The target was a DUF6894 domain-containing protein from Bradyrhizobium.

Target sequence: MQRYYFPMIHNGRLQPDGEGEMFGSADLASQYGASVARDIGGDPDYDRVSETVVLVFDGEGAEIARHVVQGD

Starting antibody Fv, with heavy (HC) and light (LC) chains each numbered sequentially: VH: EVQLVQSGPEVKKPGASIKVSCRASGYSFTSSKFTWVRQAPGQGLEWMGWIQVPNGLTNSAQKFQGRVTMTTDTSTSTAYMEVRSLRSDDTAVYYCARTPGPRIFSRYSMYWGQGTLVTVSS VL: DIVMTQSPLSLPVTLGQPASISCRSSRGLLDSGGYTFLNWFQQRPGQSPRRLIHNVSNRASGVPDRFSGSGSRTDFTLKISRVEAEDVGVYYCMQSLQDTYTFGQGTKVEIK

Predicted starting complex, target first:
Amino acid sequence: MQRYYFPMIHNGRLQPDGEGEMFGSADLASQYGASVARDIGGDPDYDRVSETVVLVFDGEGAEIARHVVQGD
Amino acid sequence: EVQLVQSGPEVKKPGASIKVSCRASGYSFTSSKFTWVRQAPGQGLEWMGWIQVPNGLTNSAQKFQGRVTMTTDTSTSTAYMEVRSLRSDDTAVYYCARTPGPRIFSRYSMYWGQGTLVTVSS
Amino acid sequence: DIVMTQSPLSLPVTLGQPASISCRSSRGLLDSGGYTFLNWFQQRPGQSPRRLIHNVSNRASGVPDRFSGSGSRTDFTLKISRVEAEDVGVYYCMQSLQDTYTFGQGTKVEIK
Repeated sequence: MQRYYFPMIHNGRLQPDGEGEMFGSADLASQYGASVARDIGGDPDYDRVSETVVLVFDGEGAEIARHVVQGD
Repeated sequence: EVQLVQSGPEVKKPGASIKVSCRASGYSFTSSKFTWVRQAPGQGLEWMGWIQVPNGLTNSAQKFQGRVTMTTDTSTSTAYMEVRSLRSDDTAVYYCARTPGPRIFSRYSMYWGQGTLVTVSS
Repeated sequence: DIVMTQSPLSLPVTLGQPASISCRSSRGLLDSGGYTFLNWFQQRPGQSPRRLIHNVSNRASGVPDRFSGSGSRTDFTLKISRVEAEDVGVYYCMQSLQDTYTFGQGTKVEIK
């Protein structure tokens, strides 16, 4: 188990994640990030002209994935 | 369409426990955070806690720690909340609500179940 | 925990007239990403709550534009420009900045 962080870039502005979530592997953390990005893109409150990216960082600050939100 | 369907109303005696279910559809269950809120008759909304899927992490209000358990069942897309050692002042409507993952994503839609009336009387 | 304080707690209004509800938080709700974690909920009689507004002033999908939010730092206001019969209910402000969410006491809006 290791802590991973899910900051978000929303219209060029960083939303940090100071708390993170525990996962057993980087693959699980990345899959979680992808699922969150899909849910945001399908959300009726998501502004369709927004540019949103869900980032995934490990506990050492390395970016291990990024998931562009696709509103549709 | 997102739907949260909760279990039906229940009457309990003091000292018993209650487990309320909240079945979700229309979202990826594994990216969900389920929040539990209660409302005593004629009173305001009171946050009880949340559970994060898939990791099972929880946080609860201090007054409920030690007697509230929140769980999920991914195979049935259902969240559960159990209150043990019920007292008459636990009489309330219990709501589940769903948002995407970490709290920084709470800016996106929040969907609510229809509520479950739990009456605790001797 | 962040304390959320609403006023008034009871608000009788005349149909077609404006209504205004205040909410004050015990600390600022703005995060470093420029989002203010202040929400407004409506609960009609016998119904589940629904979110009207997030980020102080952003209306949720399907919320009529007669509902507006304003404010900054710790002081926030929900306004209904022209109250309709369907607006009867209890309105709550709520902070989601911390993992321990908290609600205001609620403001009951009634038609007089």

All structures and binding effects described here were computed predictions, not experimental findings.

## Step 1: HC 31

HC S31→T rendered the binder far more potent in the prediction and became the incumbent. The starting antibody had no reliable pose, whereas HC T31 sat against target helix residues Y32, S35 and V36 and hydrogen-bonded to D39. Threonine keeps serine's hydroxyl and adds a methyl, which probably improved the fit against the helix.

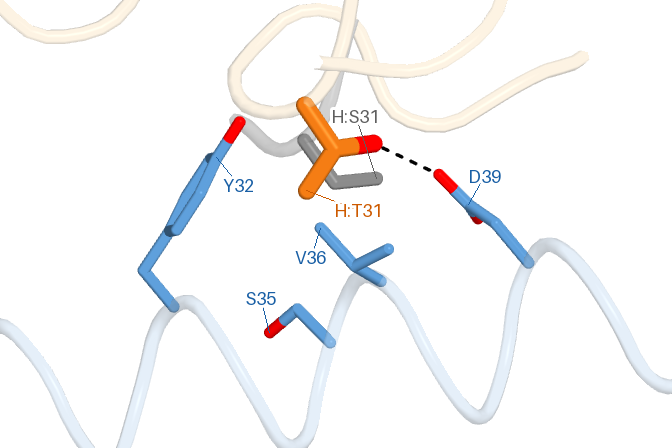
HC S31→T beside target Y32, S35, V36 and D39, with the old side chain gray, the new one orange and target residues blue. Only one of the repeated predictions is pictured each time, with dashes for its possible hydrogen bonds; only those that persist from model to model count as bonds in the text.

## Step 2: HC 105

Against the target, HC F105→L was predicted to perform far worse than the incumbent. The CDR-H3 phenylalanine had nestled among target F6, M8, V36, I40 and V54, and without it the pose became uncertain. Leucine was presumably too small for this hydrophobic pocket.

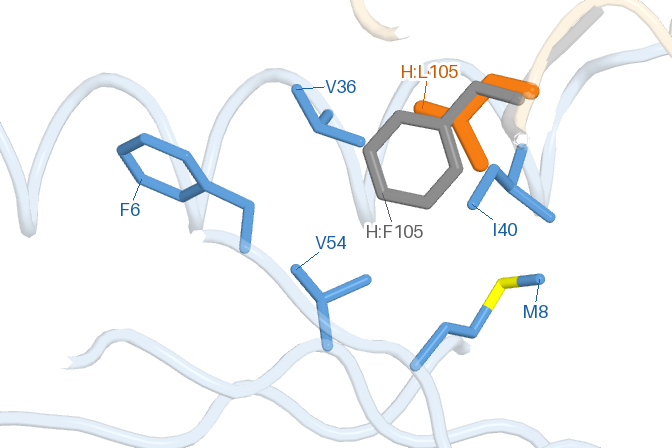
HC F105→L with target F6, M8, V36, I40 and V54.

## Step 3: HC 109

In terms of predicted binding, HC S109→M was a large setback. The serine had touched target P44 and hydrogen-bonded to D43 through both backbone and side chain. Methionine, bulkier and lacking the hydroxyl, yielded no convincing complex.

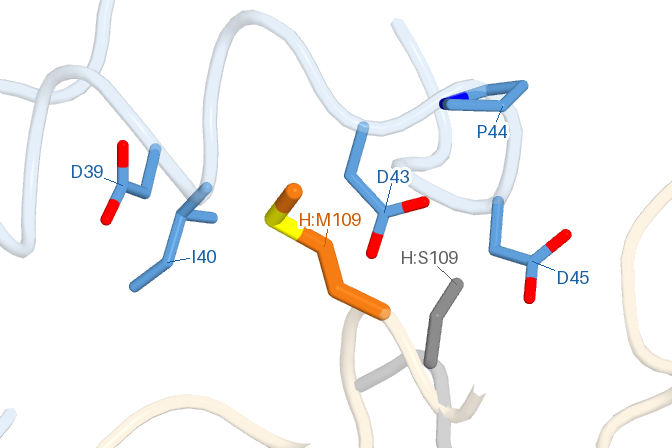
HC S109→M near target D43, P44 and D45.

## Step 4: LC 33

With LC G33→S, modelled recognition of the target deteriorated. The glycine backbone had hydrogen-bonded to target Q15; the serine backbone bonded to R13 instead, while the residue rested against Q15. That exchange did not obviously explain the loss.

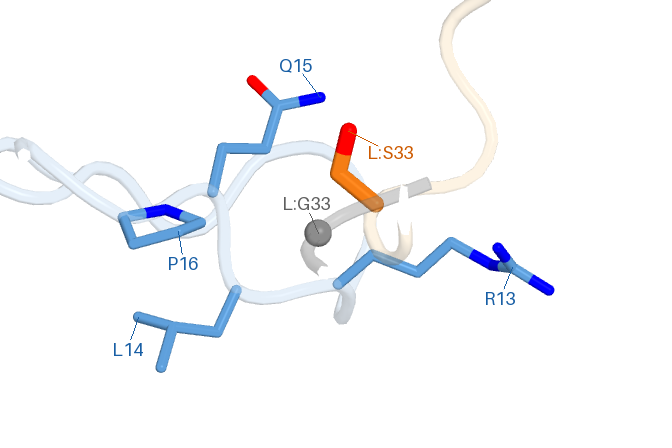
LC G33→S alongside target R13, L14, Q15 and P16.

## Step 5: HC 50, 102 and 108

On a quick read, HC W50→S + P102→L + Y108→F seemed to hurt predicted binding. HC 50 lost a glancing contact with target E19, and HC 102 traded target D17 and Y32 for F6. HC F108 kept target I40 and D43 but let go of M8 and Y46. A new hydrogen bond from HC S109 to target D45 did not compensate, and no single mutation could be blamed.

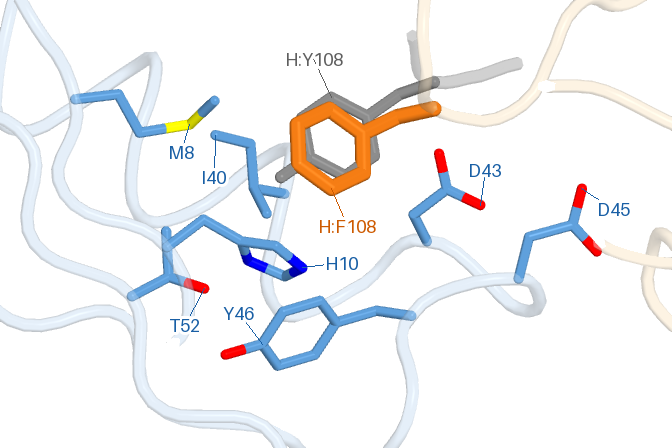
HC Y108→F with target M8, I40, D43 and Y46.

## Step 6: HC 107

HC R107→G left the binder far less potent in the model. The arginine had leaned on target M8, and the variant could not be placed reliably. Glycine may have loosened CDR-H3 as well as removing that contact.

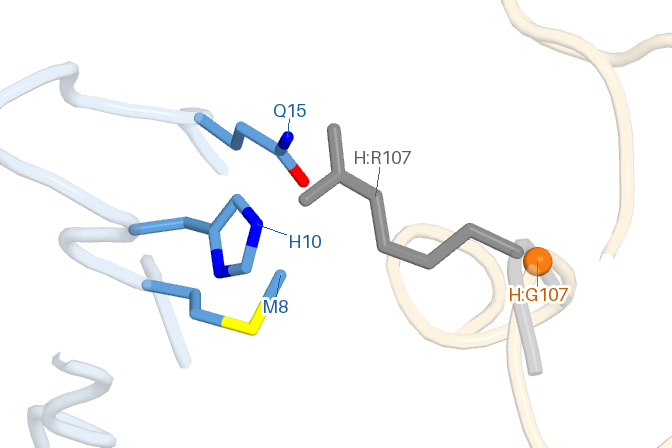
HC R107→G near target M8, H10 and Q15.

## Step 7: LC 33

The LC G33→D variant was predicted to fare far worse against the target than the incumbent. Where glycine had offered target Q15 a backbone hydrogen bond, no dependable pose remained. Together with the serine result, this suggested that the loop preferred glycine's flexibility, with negative charge perhaps an added burden against an acidic target.

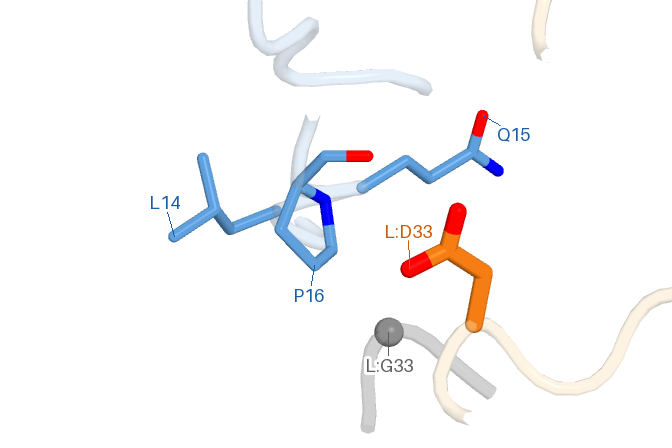
LC G33→D beside target L14, Q15 and P16.

## Step 8: HC 33, 57 and 108

For computed binding, HC K33→S + L57→I + Y108→L was a long way backward, and the pose was no longer defined. HC K33 had formed a salt bridge with target E19, HC L57 had grazed target R3, G20 and E21, and HC Y108 had covered target M8, I40, D43 and Y46. Losing either the charge or the ring could have mattered.

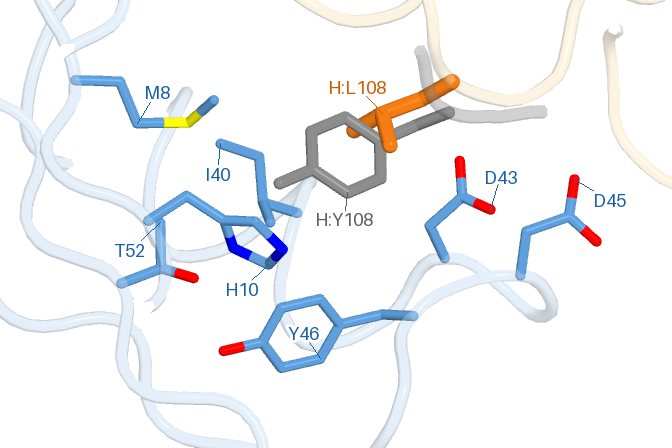
HC Y108→L among target M8, I40, D43 and Y46.

## Step 9: HC 103 and 107, LC 60

Once HC R103→M + HC R107→G + LC A60→L were made, predicted recognition declined. HC R103 had held target E19 through packing and a backbone hydrogen bond, HC R107 had touched target M8, and LC A60 had brushed target D45. The antibody adopted another pose, in which none of the replacements made steady contact.

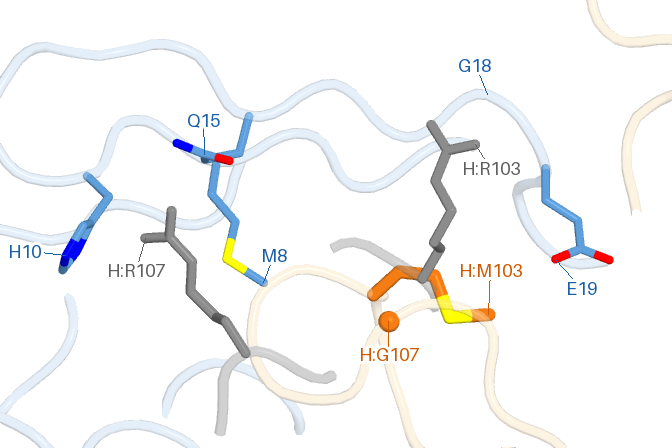
HC R103→M + R107→G with target M8, H10, Q15 and E19.

## Step 10: HC 31, 52 and 55

At a glance, HC T31→S + Q52→R + N55→K appeared to hurt modelled binding badly, leaving no trustworthy pose. The reversion removed the threonine on the target helix, a likely contributor given step 1. However, HC Q52 and N55 had hydrogen-bonded to the backbones of target G20 and M22, respectively, so their replacement may also have been costly.

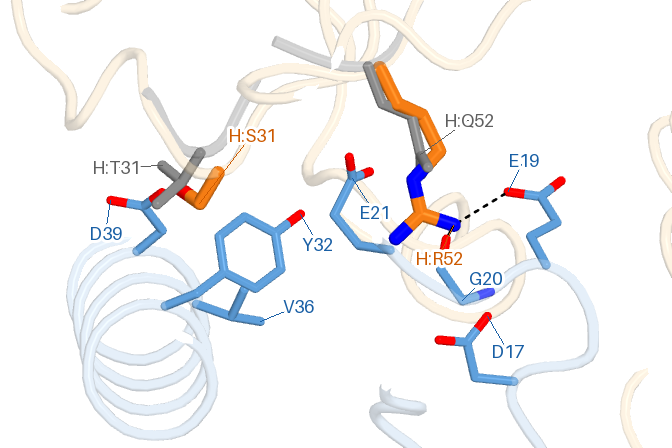
HC T31→S + Q52→R with target G20, E21, Y32, V36 and D39.

## Step 11: HC 105

HC F105→Y made the binder far more potent by prediction and became the incumbent. The ring retained target F6, M8, V36, I40 and V54, while the tyrosine added hydrogen bonds to the backbone of F6 and P7. HC I104 also gained packing against target P7, M8 and P16, although HC S109 lost target P44. The pocket apparently suited an aromatic ring whose hydroxyl could satisfy nearby main-chain groups.

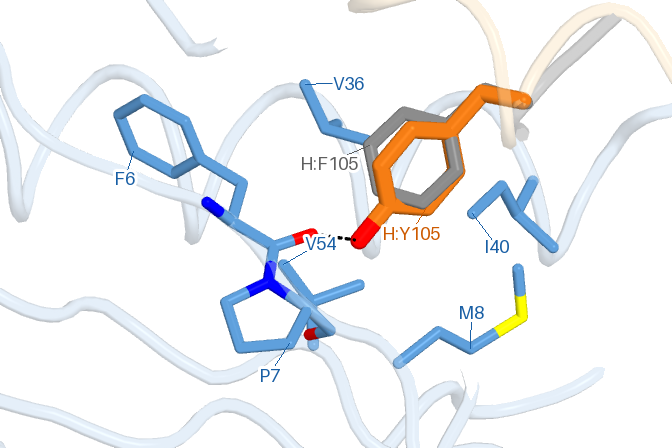
HC F105→Y with target F6, P7, M8, V36, I40 and V54.

## Step 12: HC 55 and 108, LC 33

Against the target, HC N55→D + HC Y108→F + LC G33→A performed far worse than the incumbent in the model, with no settled pose. HC N55 had touched target M1 and bonded to the M22 backbone, HC Y108 had lain against target I40, D43 and Y46, and the LC G33 backbone had bonded to target R13. The added acid, missing hydroxyl and stiffer loop were all plausible causes.

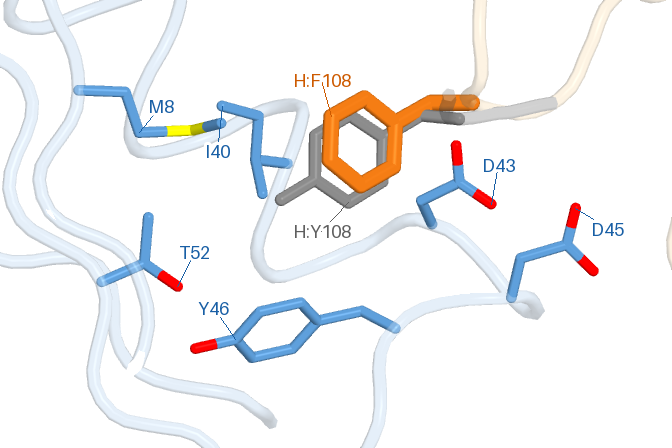
HC Y108→F near target I40, D43, D45 and Y46.

## Step 13: HC 28, 52 and 100

In predicted binding, HC S28→T + Q52→K + P100→L was an improvement, and all three were carried forward. HC T28 hydrogen-bonded to target D39 and HC L100 packed against it, where their predecessors had only skimmed it. HC K52 kept glutamine's bond to the target G20 backbone and replaced a hydrogen bond to E21 with salt bridges to E19 and E21.

HC R103 also gained packing on target E19. Together these gains apparently outweighed the loss of the HC R98 salt bridge to target D39, and of packing by HC P54 on target Y32 and HC P102 on target D17.

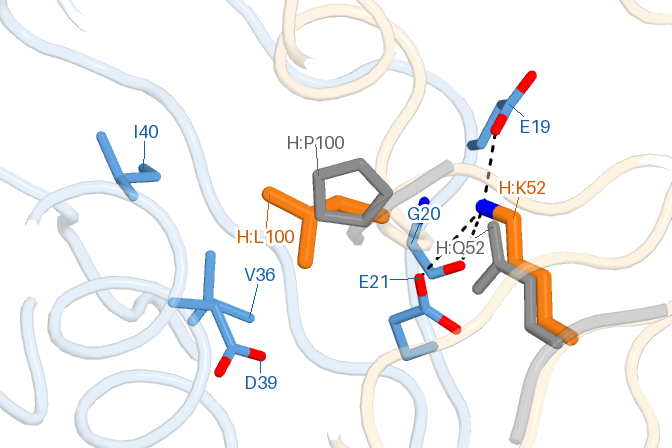
HC Q52→K + P100→L with target E19, G20, E21 and D39.

## Step 14: HC 102

When HC P102→R was introduced, computed recognition worsened. Proline had rested on target F6 and Y32. Arginine kept F6, formed salt bridges with target D17 and E21, and hydrogen-bonded to Y32 and the G20 backbone.

Around it, HC N55 gained target E21 and HC R98 regained target D39. However, HC R103 lost its salt bridge to target E19, HC K52 its packing on target E21, and HC I104 its packing on target M8. Those losses may have offset the gains, but the contacts gave no clear explanation.

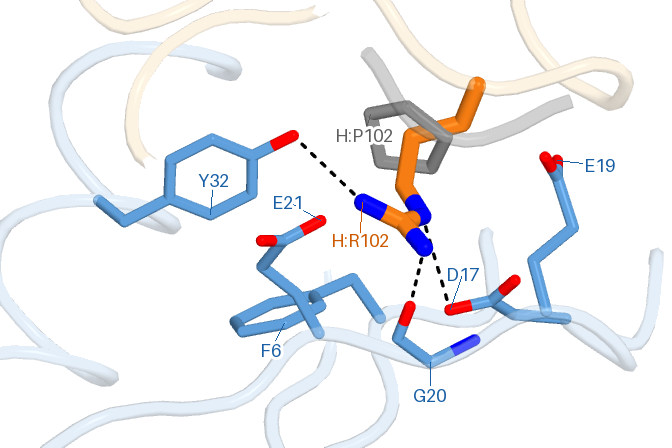
HC P102→R among target F6, D17, G20, E21 and Y32.

## Step 15: HC 98 and 108, LC 99

In brief, HC R98→L + HC Y108→L + LC D99→N looked very damaging to predicted binding, and no reliable complex emerged. HC R98 had only grazed target D39, and LC D99 had sat near the like-charged target E19. HC Y108 had packed against target I40, D43, D45 and Y46, making its loss the leading suspect, though it was never mutated alone.

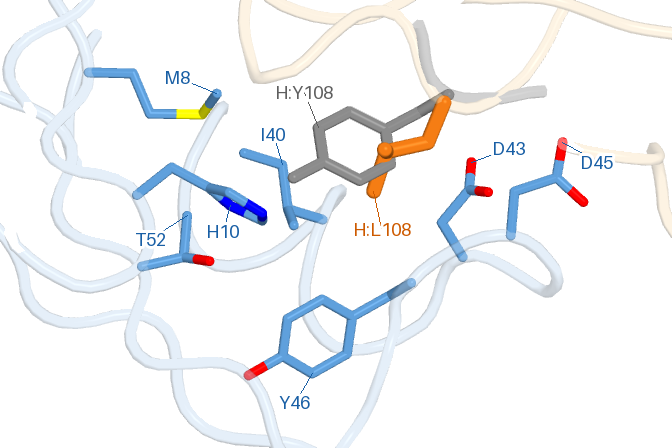
HC Y108→L, with the variant laid onto the earlier design's pose, near target I40, D43, D45 and Y46.

## Step 16: HC 53, 102 and 104

HC V53→L + P102→R + I104→V rendered the binder more potent in the prediction and became the incumbent. HC 53 gave up faint contacts with target E21 and Y32, and HC 104 shifted from target M8 and Q15 to Q15 and P16. HC R102 again bridged to target D17 and E21 and bonded to the G20 backbone, this time preserving proline's packing on both F6 and Y32.

HC P54 gained target E21 and Y32, and HC T28 added a backbone bond to target D39. HC K52 and N55 lost packing on target E21 and M22, respectively, and HC R103 lost its salt bridge to target E19. Since the arginine alone had been unfavorable, one or both companion mutations probably helped accommodate it.

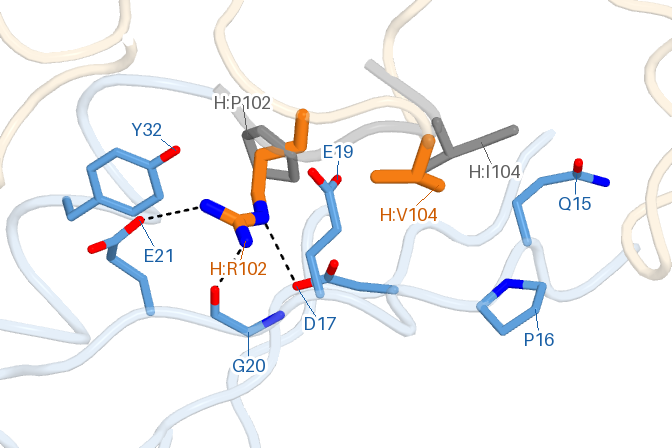
HC P102→R + I104→V with target Q15, P16, D17, E21 and Y32.

## Step 17: HC 98, 100 and 105

The HC R98→E + L100→I + Y105→L variant was predicted to perform far worse than the incumbent. In an altered pose, HC 98 lost its salt bridge to target D39, and HC 100 its light contact with target D39 and I40. HC L105 merely brushed target M8 and Q15, forfeiting tyrosine's pocket packing and backbone bond. Charge reversal and loss of the ring were both likely liabilities.

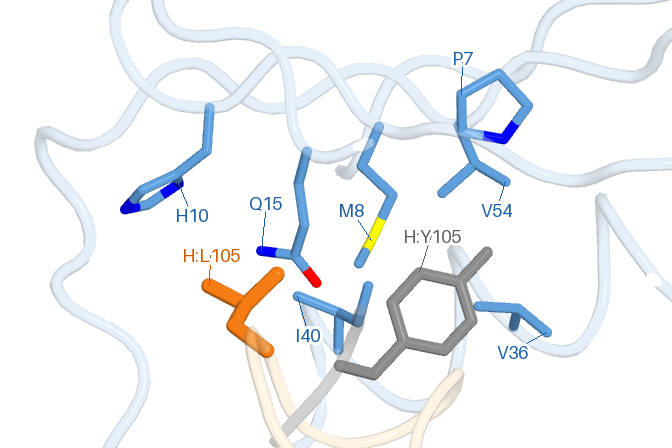
HC Y105→L near target M8, Q15, V36 and I40.

## Step 18: HC 28 and 55, LC 33

With HC T28→G + HC N55→D + LC G33→Y, predicted recognition deteriorated and the pose changed. HC 28 lost its packing on target S35 and its hydrogen bonds to D39. HC 55 exchanged bonds to target E21 and M22 for packing on F23, perhaps because E21 repelled the aspartate. LC 33, previously just touching target P16, now packed on Y5 and G59 and bonded to the G59 backbone, without making up the difference.

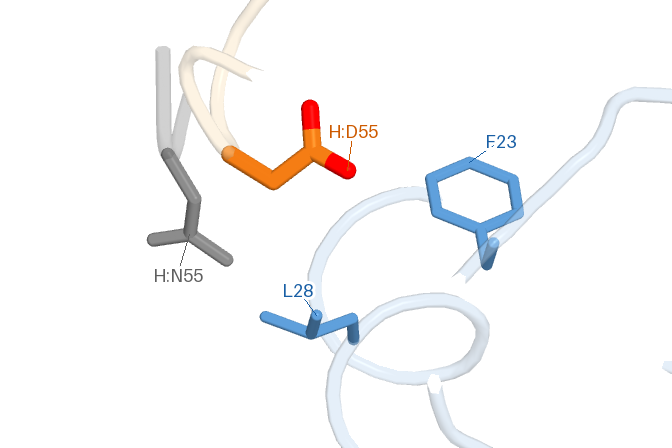
HC N55→D, with the old binder laid onto the new pose, beside target F23 and L28.

## The resulting design

The best design came from step 16 and was predicted to bind far better than the start, with a confidently modelled interface. It carried HC S28→T + S31→T + Q52→K + V53→L + P100→L + P102→R + I104→V + F105→Y and an unchanged LC.

Final sequence: VH: EVQLVQSGPEVKKPGASIKVSCRASGYTFTTSKFTWVRQAPGQGLEWMGWIKLPNGLTNSAQKFQGRVTMTTDTSTSTAYMEVRSLRSDDTAVYYCARTLGRRVYSRYSMYWGQGTLVTVSS VL: DIVMTQSPLSLPVTLGQPASISCRSSRGLLDSGGYTFLNWFQQRPGQSPRRLIHNVSNRASGVPDRFSGSGSRTDFTLKISRVEAEDVGVYYCMQSLQDTYTFGQGTKVEIK

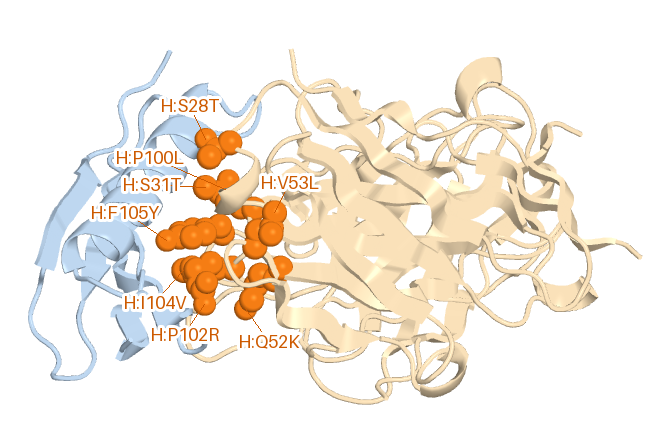
The final complex, with the target pale blue, the binder pale orange and side chains differing from the start as orange spheres.

## What the predictions favored

The heavy chain carried most of the interface. The clearest preferences were threonine at HC 31, against the target helix and D39, and tyrosine at HC 105, packing among target M8, V36 and I40 while bonding to the F6 backbone. Single mutations also supported keeping arginine at HC 107 and a small hydroxyl side chain at HC 109, beside target D43 and D45.

Combined mutations gave less direct support for HC T28 and R98 at target D39, tyrosine at HC 108, and a neutral amide at HC 55. Positive side chains at HC 52 and 102 suited the target's acidic D17, E19 and E21, although HC R102 was favored only alongside HC L53 and V104.

The predictions disfavored leucine in place of the CDR-H3 aromatics at HC 105 and 108, every tested replacement of LC G33, and variants that brought new negative charge toward this already acidic surface.